Researcher: What is the target?

Modeller: A DUF2007 domain-containing protein from a Bacillota bacterium, possibly just one domain of it. The site spans two helices, a strand and adjoining loops, including the chain's tail.

Researcher: The target sequence is: MRDNRKDELVTLIEVDTLVRADLIRSILQGSGIPSYIPDEGFGSAYGGVFGLKIKVRREDLAKAREVLEGKS

The starting binder, a nanobody, is: QVQLQESGGGLVQAGGSLRLSCAASGGTSSKYILGWFRQAPGKEREFVAASQRRRKKTYYADSVRGRFTISRDNAKNTVYLEMNSLKPEDTAVYYCAAIKISLGLPPGDDEEMFWGQGTQVTVSS

This is the structural model for those sequences.
Amino acid sequence: MRDNRKDELVTLIEVDTLVRADLIRSILQGSGIPSYIPDEGFGSAYGGVFGLKIKVRREDLAKAREVLEGKS
Amino acid sequence: QVQLQESGGGLVQAGGSLRLSCAASGGTSSKYILGWFRQAPGKEREFVAASQRRRKKTYYADSVRGRFTISRDNAKNTVYLEMNSLKPEDTAVYYCAAIKISLGLPPGDDEEMFWGQGTQVTVSS
């Protein structure tokens, strides 16, 4: 049962522009942390760049927060 | 109030090199990520490189990794982008940016992003 929790994607941060999403995902990639943006953030008639959720695996959440806050 | 001013753009032949500078004023704190974005005509602005001061880390878009280097000179409050092995597809206006990321809050007014005026880079084939 614990394996299902390790695969769970959790929201790290929500952003409102592709520029910010691109930056954050590049920082996470450079730190070895996979990230995901599911389609649920694209629900508007205009393709939905509003409210983009950047998700990581639950096991990576604490590390991802340290990386983005700039803590070593 | 953060102010950013870019310089160093110009015309260069493919395979050439350029160094962009971005002078920051108005007291950028260590919370700001300093970086470079670019925008080619008819395309959306895209990430190029960033310097995360608090972790002393640098990050690059896949399209420029290995060719571009971001660095900073804290004494001059300046961040640089050294661009080597330039290709025609690197042609764009390059913007310096200062970006604060706020975790644990919804997107909103606490997030700040400041842009310079941009500097043109043109790479001829």

How should I read what follows?

Modeller: All structures and binding effects here are computed predictions, not measurements. Numbering is sequential along each chain, with no antibody scheme. Each step mutates the binder and is compared with the incumbent, the best design so far.

Researcher: What does Y59F/P107R do?

Modeller: It is expected to hurt. The binder's Tyr59, in CDR2, lies against the target's Ile27 and Gly30, while its Pro107, in CDR3, covers target residues Glu14, Val15 and Asp16. The variant has no reliable pose, so I cannot separate losing a hydroxyl from replacing a rigid proline.

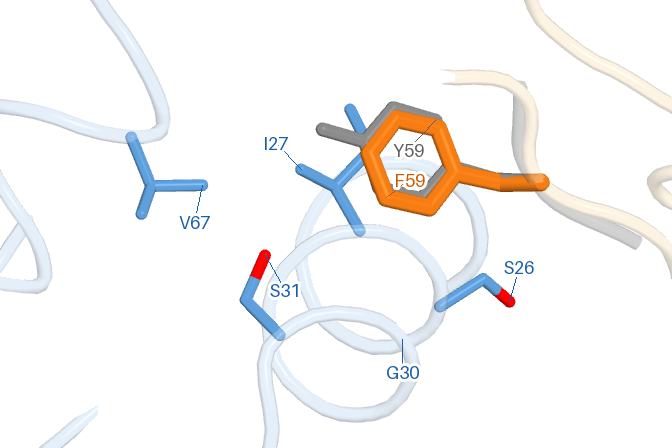
Y59F near the target's Ile27 and Gly30, with the old side chain gray, the new one orange and target residues blue. Throughout, dashed lines are the polar contacts of just the one model drawn; the discussion ignores those that don't recur across predictions.

Researcher: And R55L/L103E?

Modeller: It underperforms in silico. In the incumbent, CDR2's Arg55 rests on the target's Val67 and Gly70 and hydrogen-bonds to the Lys71 backbone. CDR3's Leu103 sits among the target's Ile13, Arg65, Leu68 and Glu69. No dependable pose emerges, but a charge could be costly in that partly oily patch.

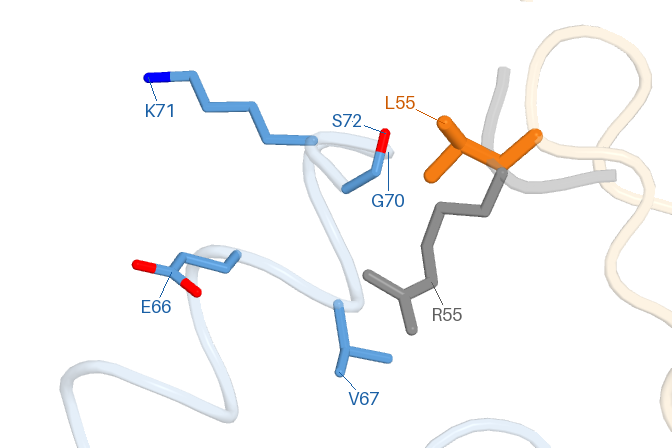
R55L, overlaid on the earlier pose, near the target's Val67, Gly70 and Lys71.

Researcher: What about S102W/P107V, both in CDR3?

Modeller: This is expected to be a far weaker binder. Ser102 only grazes the target's Ile13, and Pro107 covers Glu14 to Asp16. The variant's placement is uncertain. Tryptophan's bulk or the lost proline might disturb the loop.

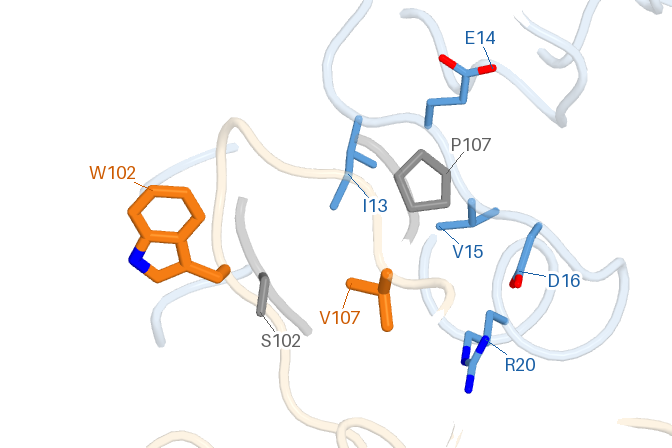
S102W/P107V with target residues Ile13 to Asp16 and Arg20.

Researcher: How does S102T/E111V fare?

Modeller: The modelled interface improves, making this the incumbent. In CDR3, Val111 keeps the glutamate's contact with the target's Arg20 and adds a backbone hydrogen bond to it. Thr102 merely brushes the target's Glu69, where serine brushed Ile13.

Elsewhere, binder Leu103 gains a backbone hydrogen bond to Glu69, Asp109 reaches the target's Ile13 and framework Phe37 its Leu23, though Pro107 leaves Glu14. The two branched side chains may seat the loop better.

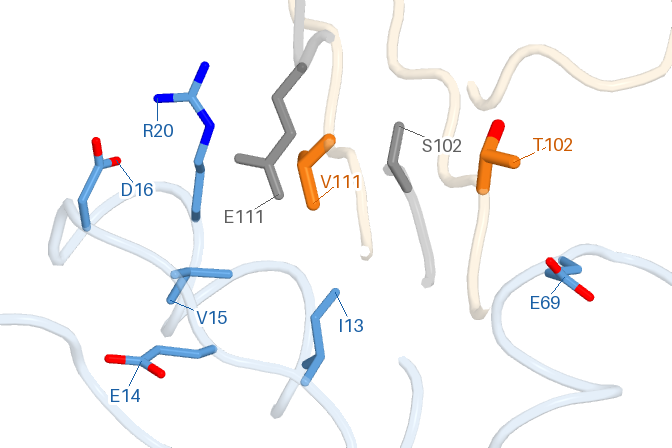
S102T/E111V with the target's Ile13, Arg20 and Glu69.

Researcher: What comes of L103V/D110S, also in CDR3?

Modeller: It is expected to help, and is carried forward. Val103 gives up the target's Ile13 but retains Arg65, Leu68 and Glu69, backbone bond included. Ser110 lightly touches Ile13, whereas aspartate had no stable partner. The binder's Met113 and Trp115 lose the target's Val19. Contacts hardly explain the gain, though removing an acid near the target's acidic Glu14 and Asp16 might contribute.

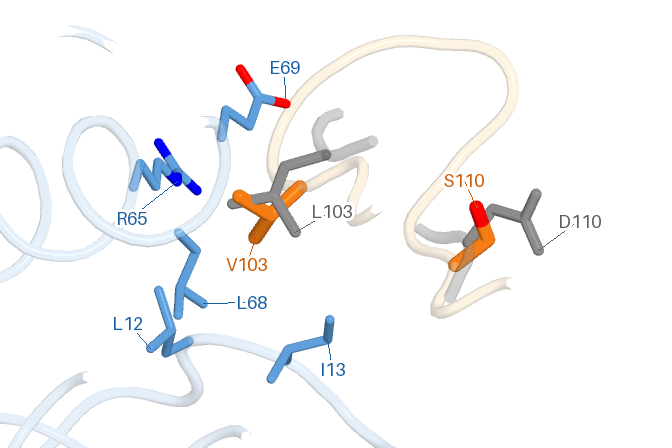
L103V/D110S with the target's Ile13, Arg65, Leu68 and Glu69.

Researcher: And R54N/V111Q?

Modeller: The modelled interface deteriorates. CDR2's Asn54 keeps the arginine's contact with the target's Gly70 and adds a hydrogen bond to its backbone. Gln111 reaches the target's Ile13 and Val15 and bonds to the Glu14 backbone. It still touches Arg20, but without valine's backbone bond. Binder Pro107 regains Glu14 as Asp109 leaves Ile13. The new polar contacts may not repay the lost bond and the cost of shedding water.

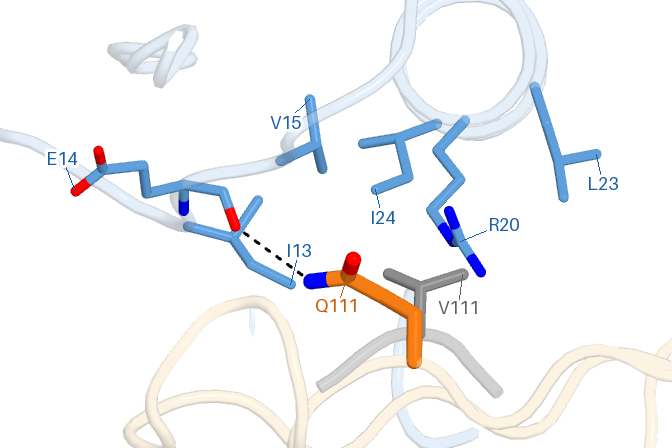
V111Q with the target's Ile13, Glu14, Val15 and Arg20.

Researcher: What happens with R55F/Y59K in CDR2?

Modeller: It is expected to hurt badly. Arg55 lies on the target's Val67 and Gly70 and bonds to Lys71, while Tyr59 covers Ile27 and Gly30. The variant finds no trustworthy pose. Charged, flexible lysine may be a poor substitute for a flat ring on that helix, although Phe55 could also be responsible.

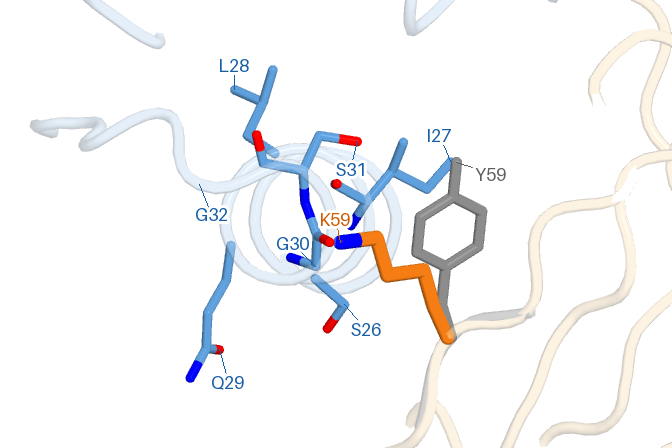
Y59K, overlaid on the earlier pose, near the target's Ile27 and Gly30.

Researcher: Does K57M/T102S change anything?

Modeller: It performs about the same in silico, so the incumbent stays. CDR2's Lys57 has no lasting contact, and methionine just skims the target's Gly30. At binder position 102, serine and threonine both graze the target's Ile13 and Glu69. Both positions look peripheral, hinting that Val111 mattered more than Thr102 earlier.

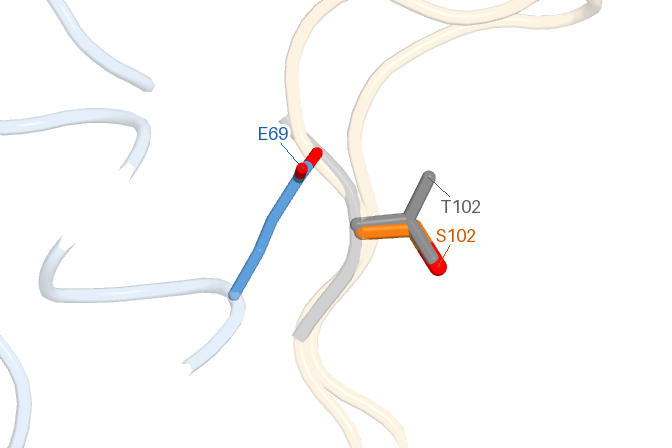
T102S beside the target's Glu69.

Researcher: What about R54K/K56G in CDR2?

Modeller: The modelled interface is about as good as before, and neither mutation is kept. Arg54 rests on the target's Gly70, whereas lysine only brushes Gly70 and Lys71. Binder position 56 has no steady partner either way. The neighbouring Arg55 slips off the target's Val67 and Gly70, suggesting those arginine contacts contribute little.

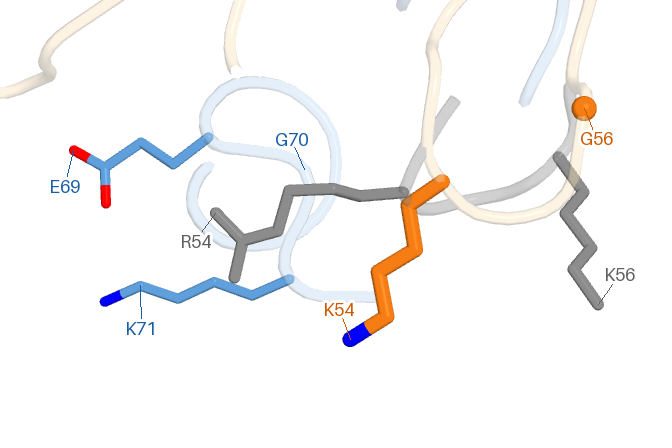
R54K/K56G near the target's Glu69, Gly70 and Lys71.

Researcher: And R55Y/Y59M?

Modeller: It underperforms heavily in silico, with no credible pose. Again both Arg55, by the target's tail, and Tyr59, on its Ile27 and Gly30, are replaced. Every variant lacking Tyr59 has lost ground, so that side chain may matter, but a ring at binder position 55 may also fit poorly.

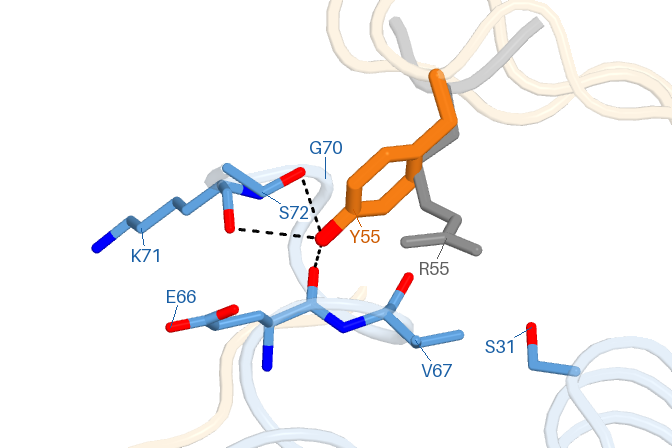
R55Y, overlaid on the earlier pose, near the target's Val67, Gly70 and Lys71.

Researcher: How does R55G/I99Y compare?

Modeller: It is expected to bind about equally well, and the incumbent stands. Gly55 loses the arginine's hold on the target's tail, and CDR3's Tyr99 meets the target's Ile27 where isoleucine met Leu23.

The pose shifts. Framework Phe37 and Phe47 move onto Ile27, leaving the target's Val19 and Leu23 respectively. Phe47 gains a backbone bond to the target's Ser26, while binder Gln52 loses its bond to Val67. Gains and losses apparently cancel.

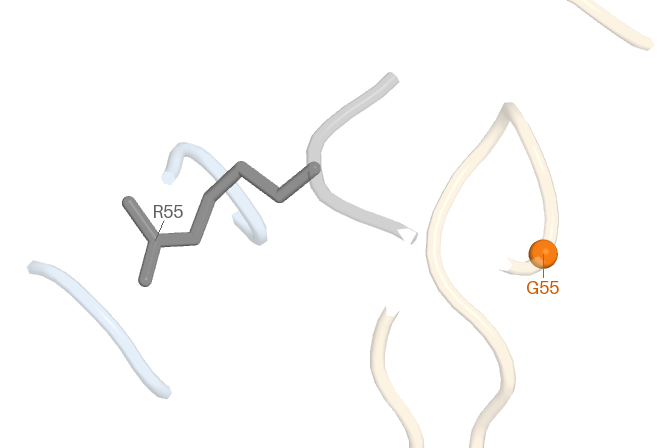
R55G, with the earlier binder overlaid on the new pose and no target residue near enough to draw.

Researcher: What does R55L/G104S do?

Modeller: It outperforms the incumbent in silico and replaces it. Leu55 gives up the bond to the target's Lys71 but lies against Val67, Gly70 and Ser72, a plausible home for a medium-sized hydrophobic group. CDR3's Ser104 grazes the target's Glu69, where glycine grazed Arg65.

Binder Ser110 takes over the Ile13 contact from Asp109 and bonds to the target's Glu14 backbone, and Pro107 returns to Glu14. Either mutation could drive the gain. Leucine's acceptance here suggests that L103E caused the earlier setback.

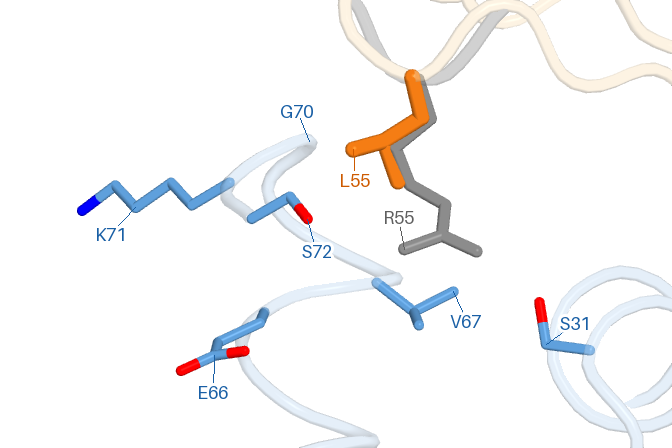
R55L with the target's Val67, Gly70, Lys71 and Ser72.

Researcher: And K57R/L105P?

Modeller: This variant is expected to be a weaker binder. Arg57 hydrogen-bonds to the target's Ser31, which lysine hardly reaches. CDR3 position 105 has no consistent contact as leucine or proline. Yet binder Ser110 loses the target's Ile13 and Glu14, and Pro107 loses Glu14, while Asp109 returns to Ile13. Proline may bend the loop unfavourably.

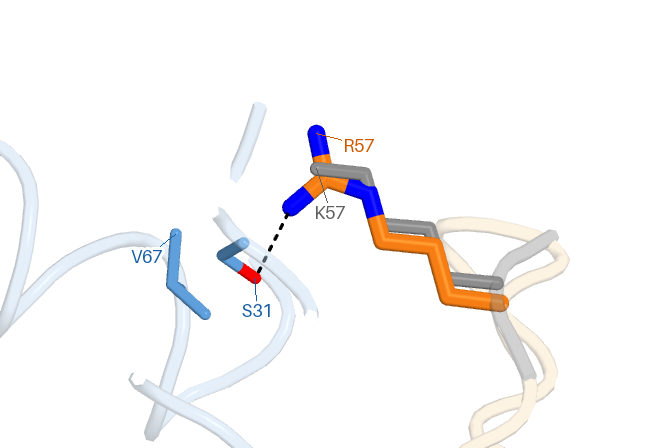
K57R near the target's Ser31 and Val67.

Researcher: What about T102A/S104T in CDR3?

Modeller: The modelled interface deteriorates sharply. Both original residues just brush the target's Glu69. Ala102 grazes it and Ile13, and Thr104 has no stable contact.

The larger changes are indirect. Binder Ser110 and Val111 lose their bonds to the target's Glu14 and Arg20, Pro107 slides from Glu14 to Thr11, and Asp109 approaches the like-charged target residue Asp16. These lightly touching positions may therefore help shape the loop.

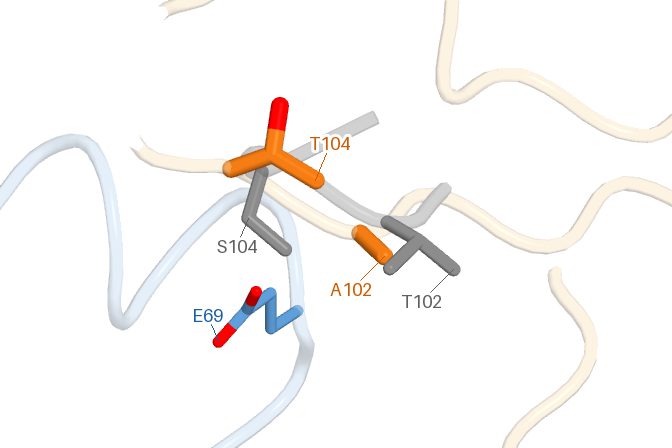
T102A/S104T beside the target's Glu69.

Researcher: How does I99L/P107M fare, in the same loop?

Modeller: It is expected to hurt considerably. Ile99 sits on the target's Leu23 and Pro107 on its Glu14, and the variant cannot be placed with confidence. Arginine, valine and methionine at binder position 107 have all accompanied losses. Proline's rigidity may matter, though no step isolates it.

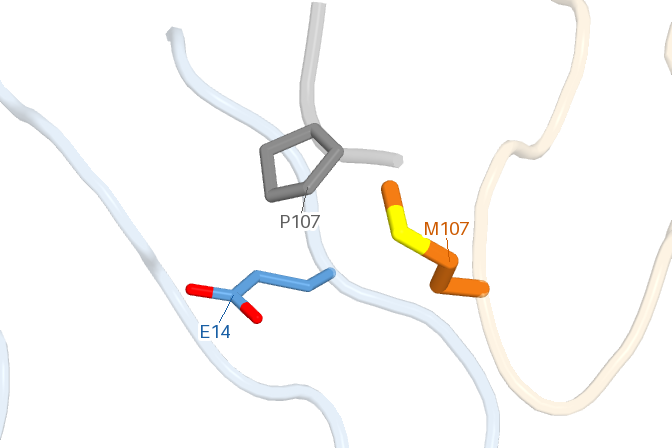
P107M, overlaid on the earlier pose, beside the target's Glu14.

Researcher: And I33L/I101F?

Modeller: It underperforms by a wide margin in silico. CDR1's Leu33 settles on the target's Ile27, where isoleucine only skimmed Ile27 and Leu68. CDR3's Phe101 adds the target's Leu23 and Ile27 to isoleucine's Ile24 and Leu68. However, binder Val103 loses the target's Leu12, and Val111 loses Ile24 and its Arg20 bond. The added bulk may wedge neighbouring residues away.

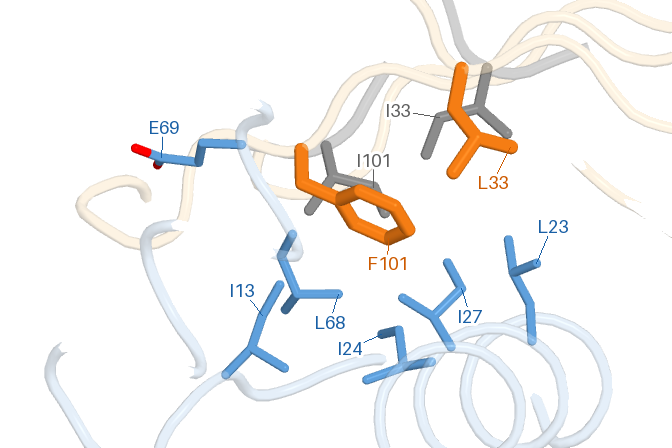
I33L/I101F with the target's Leu23, Ile24, Ile27 and Leu68.

Researcher: What comes of V103Q/S110T in CDR3?

Modeller: It is expected to be a much weaker binder, and its pose is unresolved. Val103 nestles among the target's Leu12, Arg65, Leu68 and Glu69, while Ser110 touches Ile13 and bonds to Glu14. Glutamine, like glutamate earlier, may be too polar at 103, or threonine's extra methyl may crowd the strand.

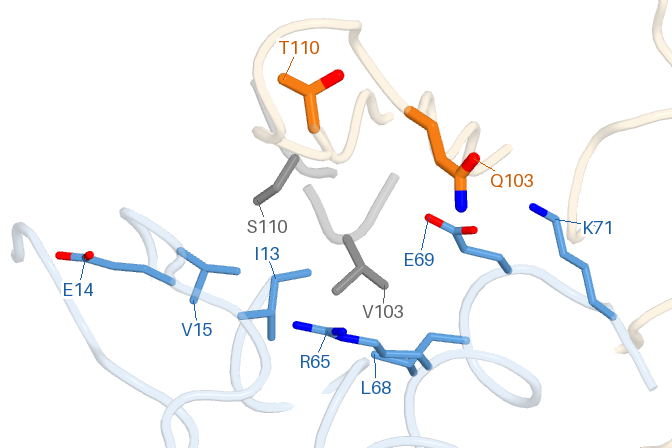
V103Q/S110T, overlaid on the earlier pose, near the target's Ile13, Glu14, Leu68 and Glu69.

Researcher: Which design is best overall?

Modeller: The one carrying R55L/S102T/L103V/G104S/D110S/E111V. It is expected to be a far stronger binder than the start, although its predicted interface is only moderately confident.

Its sequence is: QVQLQESGGGLVQAGGSLRLSCAASGGTSSKYILGWFRQAPGKEREFVAASQRRLKKTYYADSVRGRFTISRDNAKNTVYLEMNSLKPEDTAVYYCAAIKITVSLPPGDSVEMFWGQGTQVTVSS

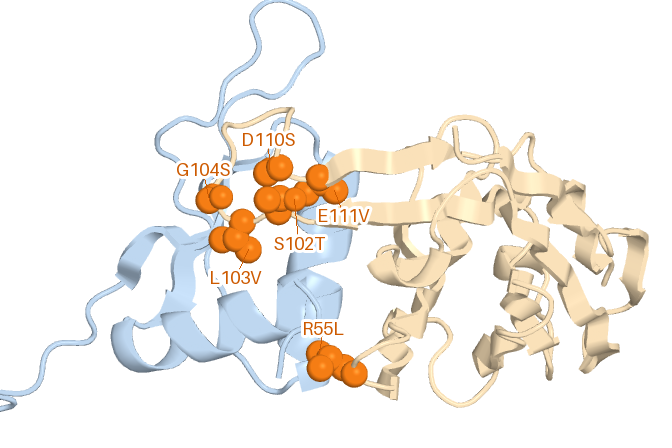
The final complex, with the target pale blue, the binder pale orange and side chains that differ from the start as orange spheres.

Researcher: So what does this target want from a binder?

Modeller: The predictions favor hydrophobic cover for its helices. The binder's Phe37, Phe47, Ile99 and Ile101 together cover the target's Val19, Leu23, Ile24 and Leu68. Tyr59 lies over Ile27 and Gly30, and Leu55 by Val67 and the tail. Binder Gln52 and Asp62 add hydrogen bonds to the target's Val67 and Gln29.

In CDR3, they favor compact side chains and backbone hydrogen bonds: Val103 with the target's Glu69, Ser110 with Glu14 and Val111 with Arg20, alongside a retained Pro107.

They argue against replacing binder Tyr59 or Pro107, polar residues at 103, large rings at 101 or 102, and loop changes that break those bonds. Since mutations came in pairs, each individual preference remains an inference.